Tuning a minibinder against a bacterial cyclase domain

The surface this binder covers is a patch of strands, helices and loops, with nonpolar side chains set among charged ones. It belongs to an adenylate/guanylate cyclase domain-containing protein from Actinomycetota. The binder, 89 residues long, meets it with its first and fourth helices. Every structure and every effect on binding here comes from computer prediction rather than measurement.

Target sequence: MTLGGLQVWHALRERTGRTGVGAEVTIVFTDIVGFSDWAMRVGDEESLLLLRRVAATTEPEVLEHRGTIVKRLGDGLMAAFPSPQLALDAVAACLDGVAGVEVAGWRPRLRVGVHTGRPRRIGGDYLGMDVNIAARLAEKAGAGEILVSEVTRAGLDPARVATRPKRGFRWGGVKGVPEEIAVHVATPR

Starting binder: EYNKELEEFLEEQLEAFEYYLKEDSKKLSEENRKEGFKLFYELRDGFKARESIEELAEKARKLEEFFDRVGMKAFFWMADSLLKIIKYM

Folding the sequences together gives this model.
Amino acid sequence: MTLGGLQVWHALRERTGRTGVGAEVTIVFTDIVGFSDWAMRVGDEESLLLLRRVAATTEPEVLEHRGTIVKRLGDGLMAAFPSPQLALDAVAACLDGVAGVEVAGWRPRLRVGVHTGRPRRIGGDYLGMDVNIAARLAEKAGAGEILVSEVTRAGLDPARVATRPKRGFRWGGVKGVPEEIAVHVATPR
Amino acid sequence: EYNKELEEFLEEQLEAFEYYLKEDSKKLSEENRKEGFKLFYELRDGFKARESIEELAEKARKLEEFFDRVGMKAFFWMADSLLKIIKYM
Repeated sequence: MTLGGLQVWHALRERTGRTGVGAEVTIVFTDIVGFSDWAMRVGDEESLLLLRRVAATTEPEVLEHRGTIVKRLGDGLMAAFPSPQLALDAVAACLDGVAGVEVAGWRPRLRVGVHTGRPRRIGGDYLGMDVNIAARLAEKAGAGEILVSEVTRAGLDPARVATRPKRGFRWGGVKGVPEEIAVHVATPR
Repeated sequence: EYNKELEEFLEEQLEAFEYYLKEDSKKLSEENRKEGFKLFYELRDGFKARESIEELAEKARKLEEFFDRVGMKAFFWMADSLLKIIKYM
């Protein structure tokens, strides 16, 4: 059913009635491309060193751009920002910093997903559909790539961040199902 | 017994999880796809049966561990979110 997926998605948003229950925030997910395979080869000591060095580069940039580090899970980082532009400024600085990291002859690459919405807050965490969208964008990003939702793109200064539609992008990989949300590749200038 | 607002929120998030799982699980092997759905429905059915918070949390942990193991990171994060909601119920 080509229209059914979009209709189900809209029904879920309407049934929740709560996309606007919280303050508007921009959610960022990052993780390290190929980390699991590399970690298996080099072992725990080198893996933990890499994670510490990546965090030492990325987490100060989140804080410097008025972000909050929401939680960490494996090689993944979840952060929240007051606006799309602050998030993209932070992400650009994170990518620049990670470019200087090398452990055991390996240079990590991040992939990044960014979405803006009004997620629910529980115990210092952000939860709900808007968070899930950002996480799915990060998982679908390539190495060094920043994927942003249309809502996020609309809040970016085009003089500071170039964007282009992600060609061939599919949320679920099911042919004929309309895309839920337009997705763009963001390139800080 | 359950906090009513969080019960409604959990229900919404379980529906979203099922929707995304049906779309994204096609890239899993048949065996992993069956296991992922089995673990998900064990949690959802436990919720509908009004199992204890401890029982639901254990099922959510199993779901989280599964998606971590198979490398579906978005579902790893989503399962962690379910666990968080359950712990506050």

Each round makes one or more swaps in the binder and compares the result with the baseline, the best design so far.

Round 1. With F to Y at position 9, predicted binding suffers badly. In the binder's first helix, F9 nestles against the target's R120, I122, L127 and G128. Tyrosine adds a hydrogen bond to the L127 backbone but loses I122 and G128. Its hydroxyl probably displaces a ring that already fits, and the swap is dropped.

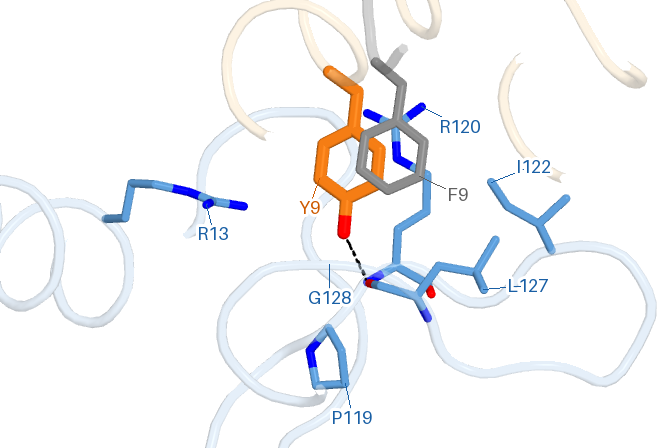
F to Y at position 9 near target R120, I122, L127 and G128, with the old side chain gray, the new one orange and target residues blue. Throughout, dashed lines are the polar contacts of just the one model drawn; the text goes by what most predictions agree on, which may be fewer bonds.

Round 2. The variant with L to K at position 6 is predicted to associate less readily than the baseline. L6, also in the first helix, only grazes the target's R120 and I122, while lysine rests against I122. That contact may not repay placing a positive charge near an arginine and a nonpolar side chain. Leucine stays.

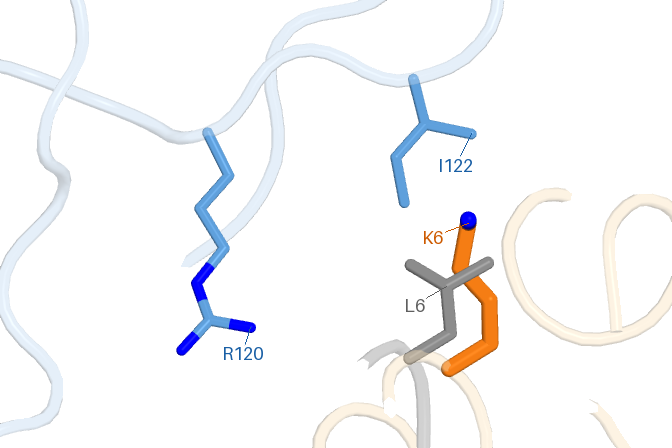
L to K at position 6, with target R120 and I122.

Round 3. I to T at position 85 gives what the prediction marks as a worse binder. I85, in the fourth helix, leans on the target's L127, which the smaller, more polar threonine hardly reaches. Binder F9 also loses target I122, and binder K73 loses its backbone hydrogen bond to target E139. Thinner nonpolar cover around L127 is a plausible cause, and isoleucine is retained.

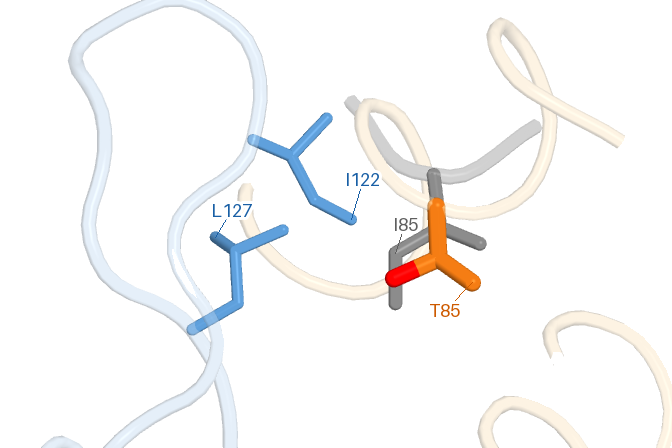
I to T at position 85, with target I122 and L127.

Round 4. After F to V at position 76, the binder is predicted to hold the target more tightly than the baseline does. F76, in the fourth helix, lies against the target's L73, which valine only brushes. Elsewhere, binder K27 trades an unfavorable neighbor, target K140, for a salt bridge with E139. Binder M78 and K84 gain contact with target R136 and D125 respectively, though binder Y19 leaves target G5. Removing the bulky ring may let the helices settle better. This variant becomes the baseline.

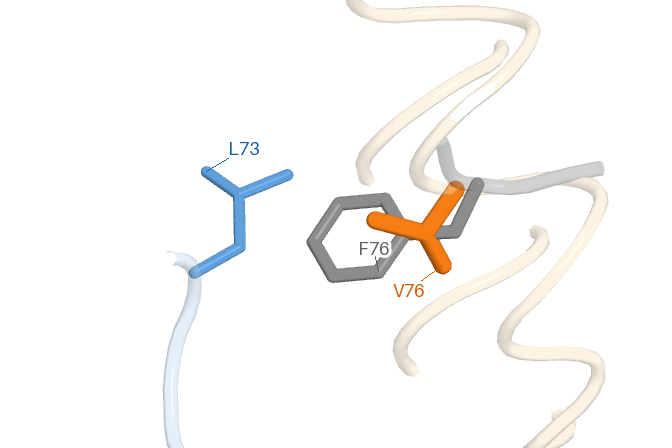
F to V at position 76, with target L73.

Round 5. When you put E to Q at position 5 into the binder, predicted affinity holds. E5, near the start of the first helix, forms a salt bridge with the target's R120. Neutral glutamine keeps only a faint touch, and binder Y88 slips off target G123. The bridge appears to contribute little, and the baseline stands.

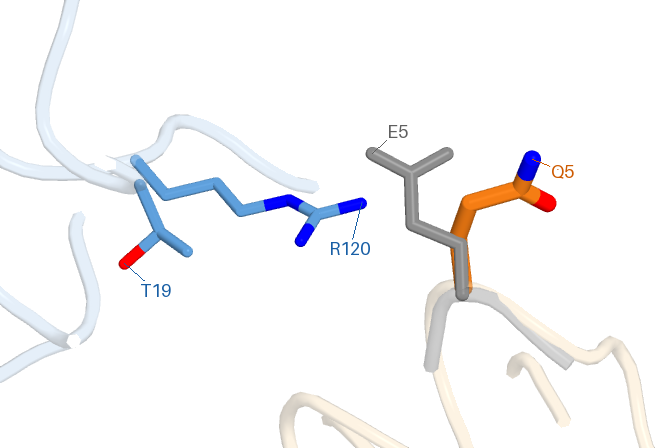
E to Q at position 5, with target T19 and R120.

Round 6. Binding-wise, the variant with E to R at position 5 is predicted to be essentially unchanged. Arginine gives up the same bridge and scarcely meets target R120, while binder E12 and Y20 pick up target R15 and W9 respectively. Even a reversed charge is tolerated, perhaps because a long side chain can turn toward water. The swap is not kept.

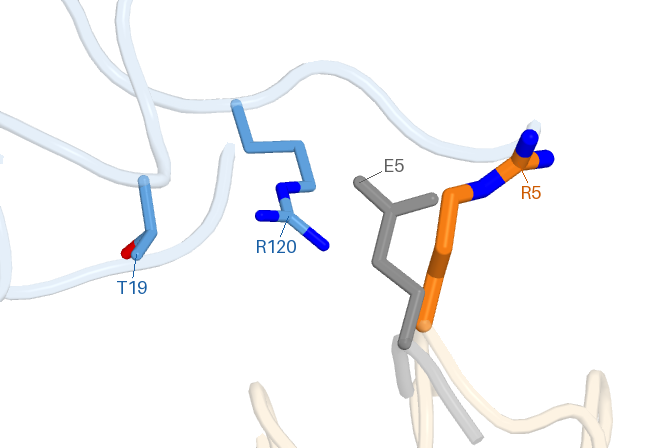
E to R at position 5, with target T19 and R120.

Round 7. With L to A at position 6 and F to L at position 75, predicted binding suffers. Binder L6 skims target R120 and I122, and F75, in the fourth helix, skims E139. Neither replacement stays in touch with the target. The K27 bridge to target E139 goes, as do the contacts of binder A74 and M78 with R136, while binder E15 and Y19 reach target K175. The original residues may help position the helices, but neither swap can be blamed alone. Both are discarded.

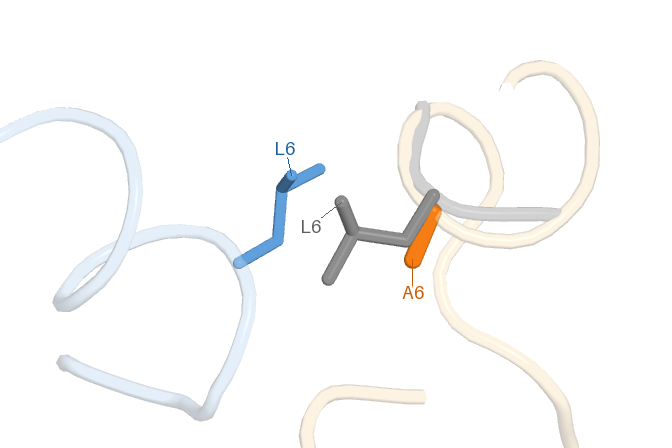
L to A at position 6, with target L6 drawn and the old binder laid onto the new pose.

Round 8. The variant with E to D at position 5 and Y to F at position 20 is predicted to associate more readily than the baseline. Aspartate preserves the bridge to target R120. Midway along the first helix, Y20 rests on target R136, whereas F20 also reaches W9 and M129. Binder Y19 regains target G5, and binder M78 loses R136. A ring without a hydroxyl plausibly suits these nonpolar neighbors, although neither swap is tested alone. Both enter the new baseline.

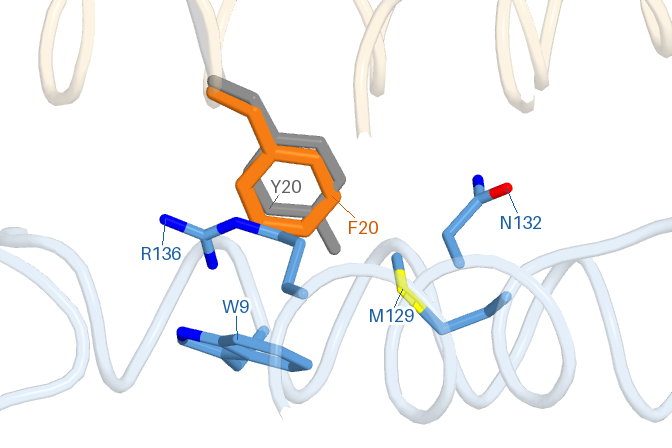
Y to F at position 20, with target W9, M129, N132 and R136.

Round 9. K to R at position 73 is predicted to be a neutral change. In the fourth helix, K73 touches the target's D31, forms a salt bridge with D75 and hydrogen-bonds through its backbone to E139. Arginine keeps these and adds a bridge to D31, but also comes near the target's positive R111. Attraction and repulsion may cancel, and lysine remains.

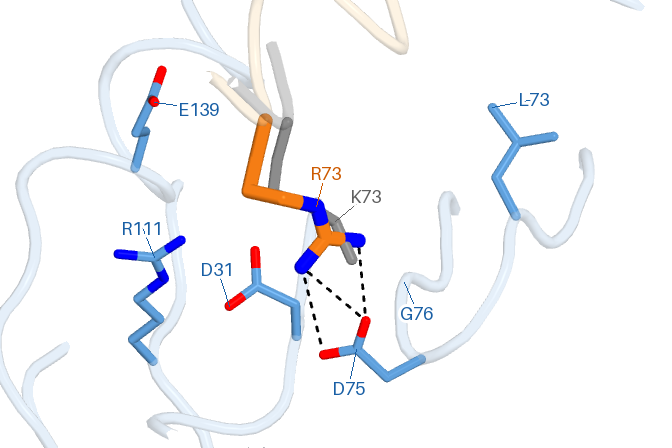
K to R at position 73, with target D31, D75, R111 and E139.

Round 10. After Y to G at position 19 and S to G at position 81, the binder is expected to hold on about as tightly as the baseline. Y19, in the first helix, covers target G5 and V8, while glycine merely brushes V174. At position 81, in the fourth helix, both residues only graze target K71 and L127. Binder F20 moves from target W9 to V174, and binder D24 gains a bridge to K140. These gains may offset the lost ring. Neither swap is adopted.

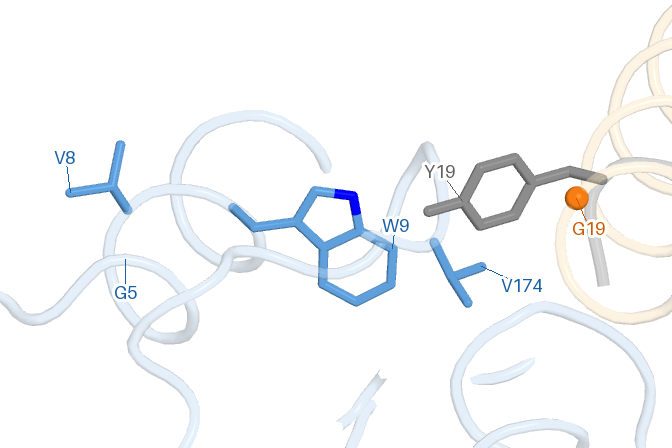
Y to G at position 19, with target G5, V8, W9 and V174.

Round 11. When you put A to R at position 74 into the binder, predicted affinity falls sharply. A74, in the fourth helix, tucks against the target's A135, R136 and E139, with a backbone hydrogen bond to E139. Arginine forms a salt bridge with E139 but loses that hydrogen bond and A135, and brings its charge close to R136. Binder F20 also leaves target W9 and M129. The spot seems too tight and too near a positive charge for arginine, so alanine stays.

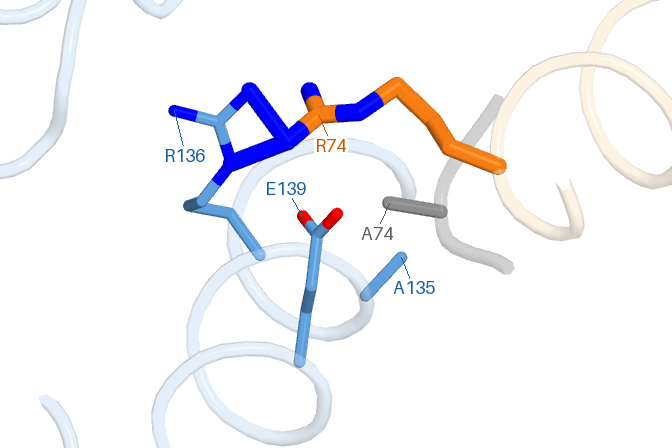
A to R at position 74, with target A135, R136 and E139.

Round 12. Binding-wise, the variant with Y to D at position 19 is predicted to match the baseline. Aspartate leaves target G5 and V8 and lies against K175, while binder F20 again exchanges target W9 for V174. This edge of the interface seems able to rearrange at little cost. The baseline is unchanged.

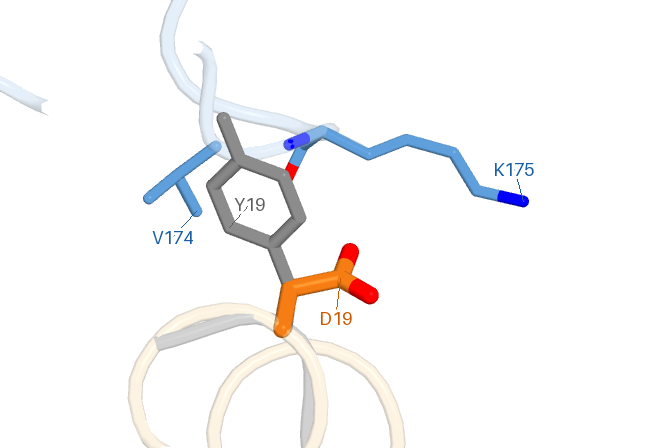
Y to D at position 19, with target V174 and K175 and the old binder laid onto the new pose.

Round 13. With E to M at position 15, predicted binding is unaffected. This first-helix glutamate bridges to target R15 in the starting design, but has no lasting contact in the present baseline. Methionine finds none either, which probably explains the result, although binder D24 gains a bridge to target K140. The swap is set aside.

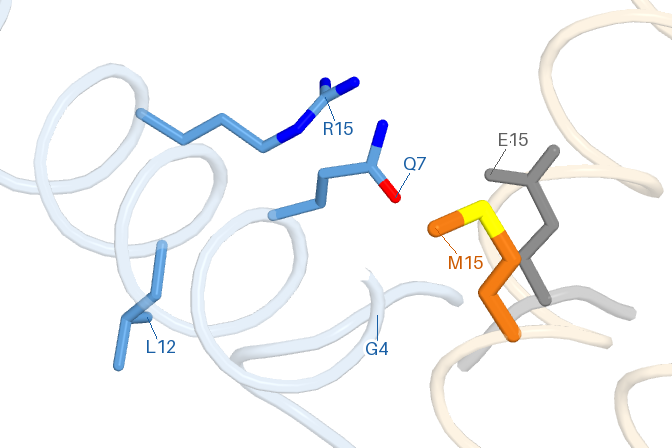
E to M at position 15, with target G4, Q7, L12 and R15.

Round 14. The variant with E to Y at position 12 is predicted to associate as readily as the baseline. Both side chains lie against the target's R15 from the first helix, and with tyrosine, binder I85 regains contact with target L127. An acid and an aromatic ring can each partner arginine, and here they seem interchangeable. Glutamate is kept.

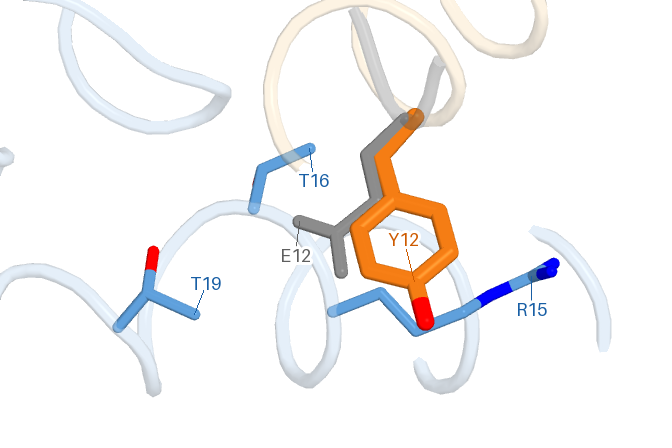
E to Y at position 12, with target R15, T16 and T19.

Round 15. F to E at position 20 together with W to I at position 77 gives a binder predicted to be worse. W77, in the fourth helix, sits among target F29, K71, R72, L73, G76, L77, M78 and A135, of which isoleucine retains only F29 and L73. Binder E20 abandons target W9 and M129 for a bridge to R136, contact with V174 and a hydrogen bond to the K175 backbone. The binder moves on the target, and its K73 loses the hydrogen bond to E139. Lost nonpolar contact is a likely cause, though the two effects cannot be separated. Neither swap carries forward.

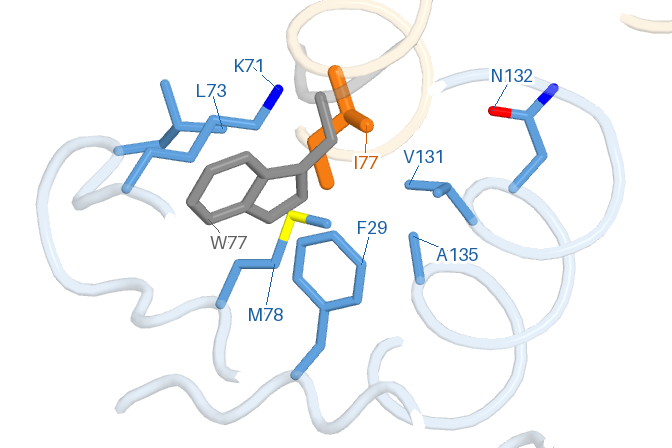
W to I at position 77, with target F29, K71, L73, M78 and A135.

Round 16. After Y to M at position 19, the modelled grip is about as tight as the baseline's. Methionine covers target G5 and V8 just as tyrosine does. Together with the glycine and aspartate results, this suggests the position asks little of its side chain. Tyrosine remains.

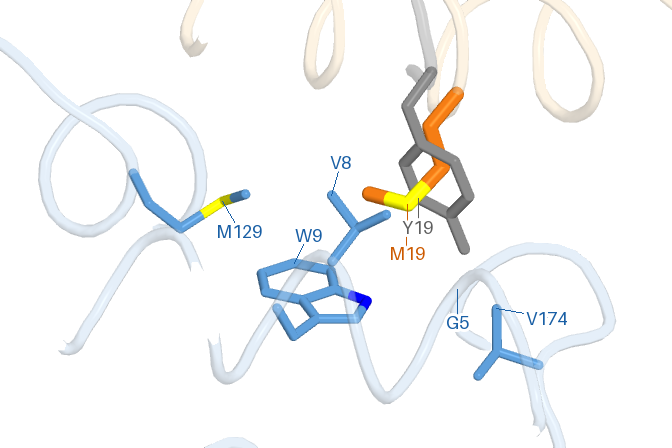
Y to M at position 19, with target G5, V8, W9, M129 and V174.

Round 17. When you put S to W at position 81 into the binder, predicted affinity falls steeply. Serine hardly meets target K71 and L127, whereas tryptophan presses against F29, L127, V131 and N132 and hydrogen-bonds to the Y126 backbone. However, binder A74 loses target A135, binder F20 loses W9, and binder Y19 moves from G5 to W171 and G172. Since glycine is tolerated here, the large ring probably wedges the binder out of its fit. The swap is dropped.

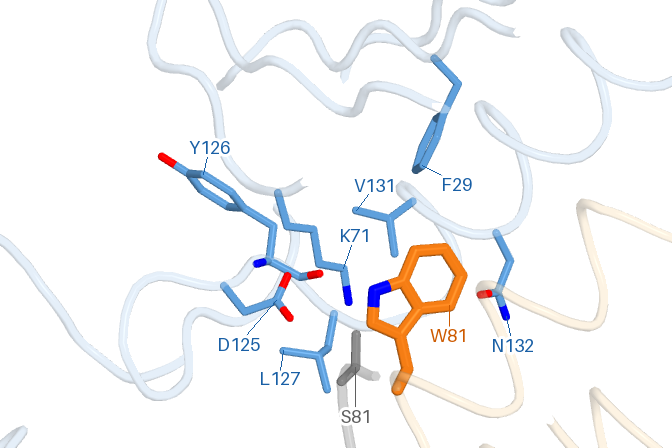
S to W at position 81, with target F29, Y126, L127, V131 and N132.

The best design overall is the baseline from round 8, carrying E to D at position 5, Y to F at position 20 and F to V at position 76. It is predicted to bind far better than the start, and its modelled interface is confident.

Final binder: EYNKDLEEFLEEQLEAFEYFLKEDSKKLSEENRKEGFKLFYELRDGFKARESIEELAEKARKLEEFFDRVGMKAFVWMADSLLKIIKYM

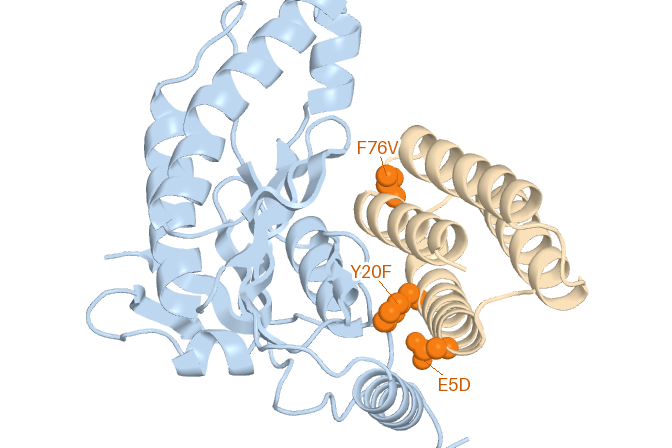
The final complex, with the target pale blue, the binder pale orange and the side chains that differ from the start as orange spheres.

For this target, the predictions favor well-fitted nonpolar side chains. The binder's W77 fills the site around target F29, L73 and M78, and its F20 spans target W9, M129 and R136, though both are changed only in paired swaps. Binder F9 and I85 suit the patch around target L127, and leucine is preferred at neighboring position 6. Smaller residues are favored elsewhere on the fourth helix: alanine at 74, valine over phenylalanine at 76, and serine or glycine at 81.

Around these contacts, the model pairs binder K73 with target D75, binder D24 with target R136 and binder D80 with target K71. Position 73 accepts lysine or arginine, and positions 5, 12, 15 and 19 tolerate the varied side chains tried. The predictions argue against polar replacements at 6, 9 and 85, arginine at 74 and tryptophan at 81, where a new contact or hydrogen bond, if one forms, does not make up for the fit that is lost.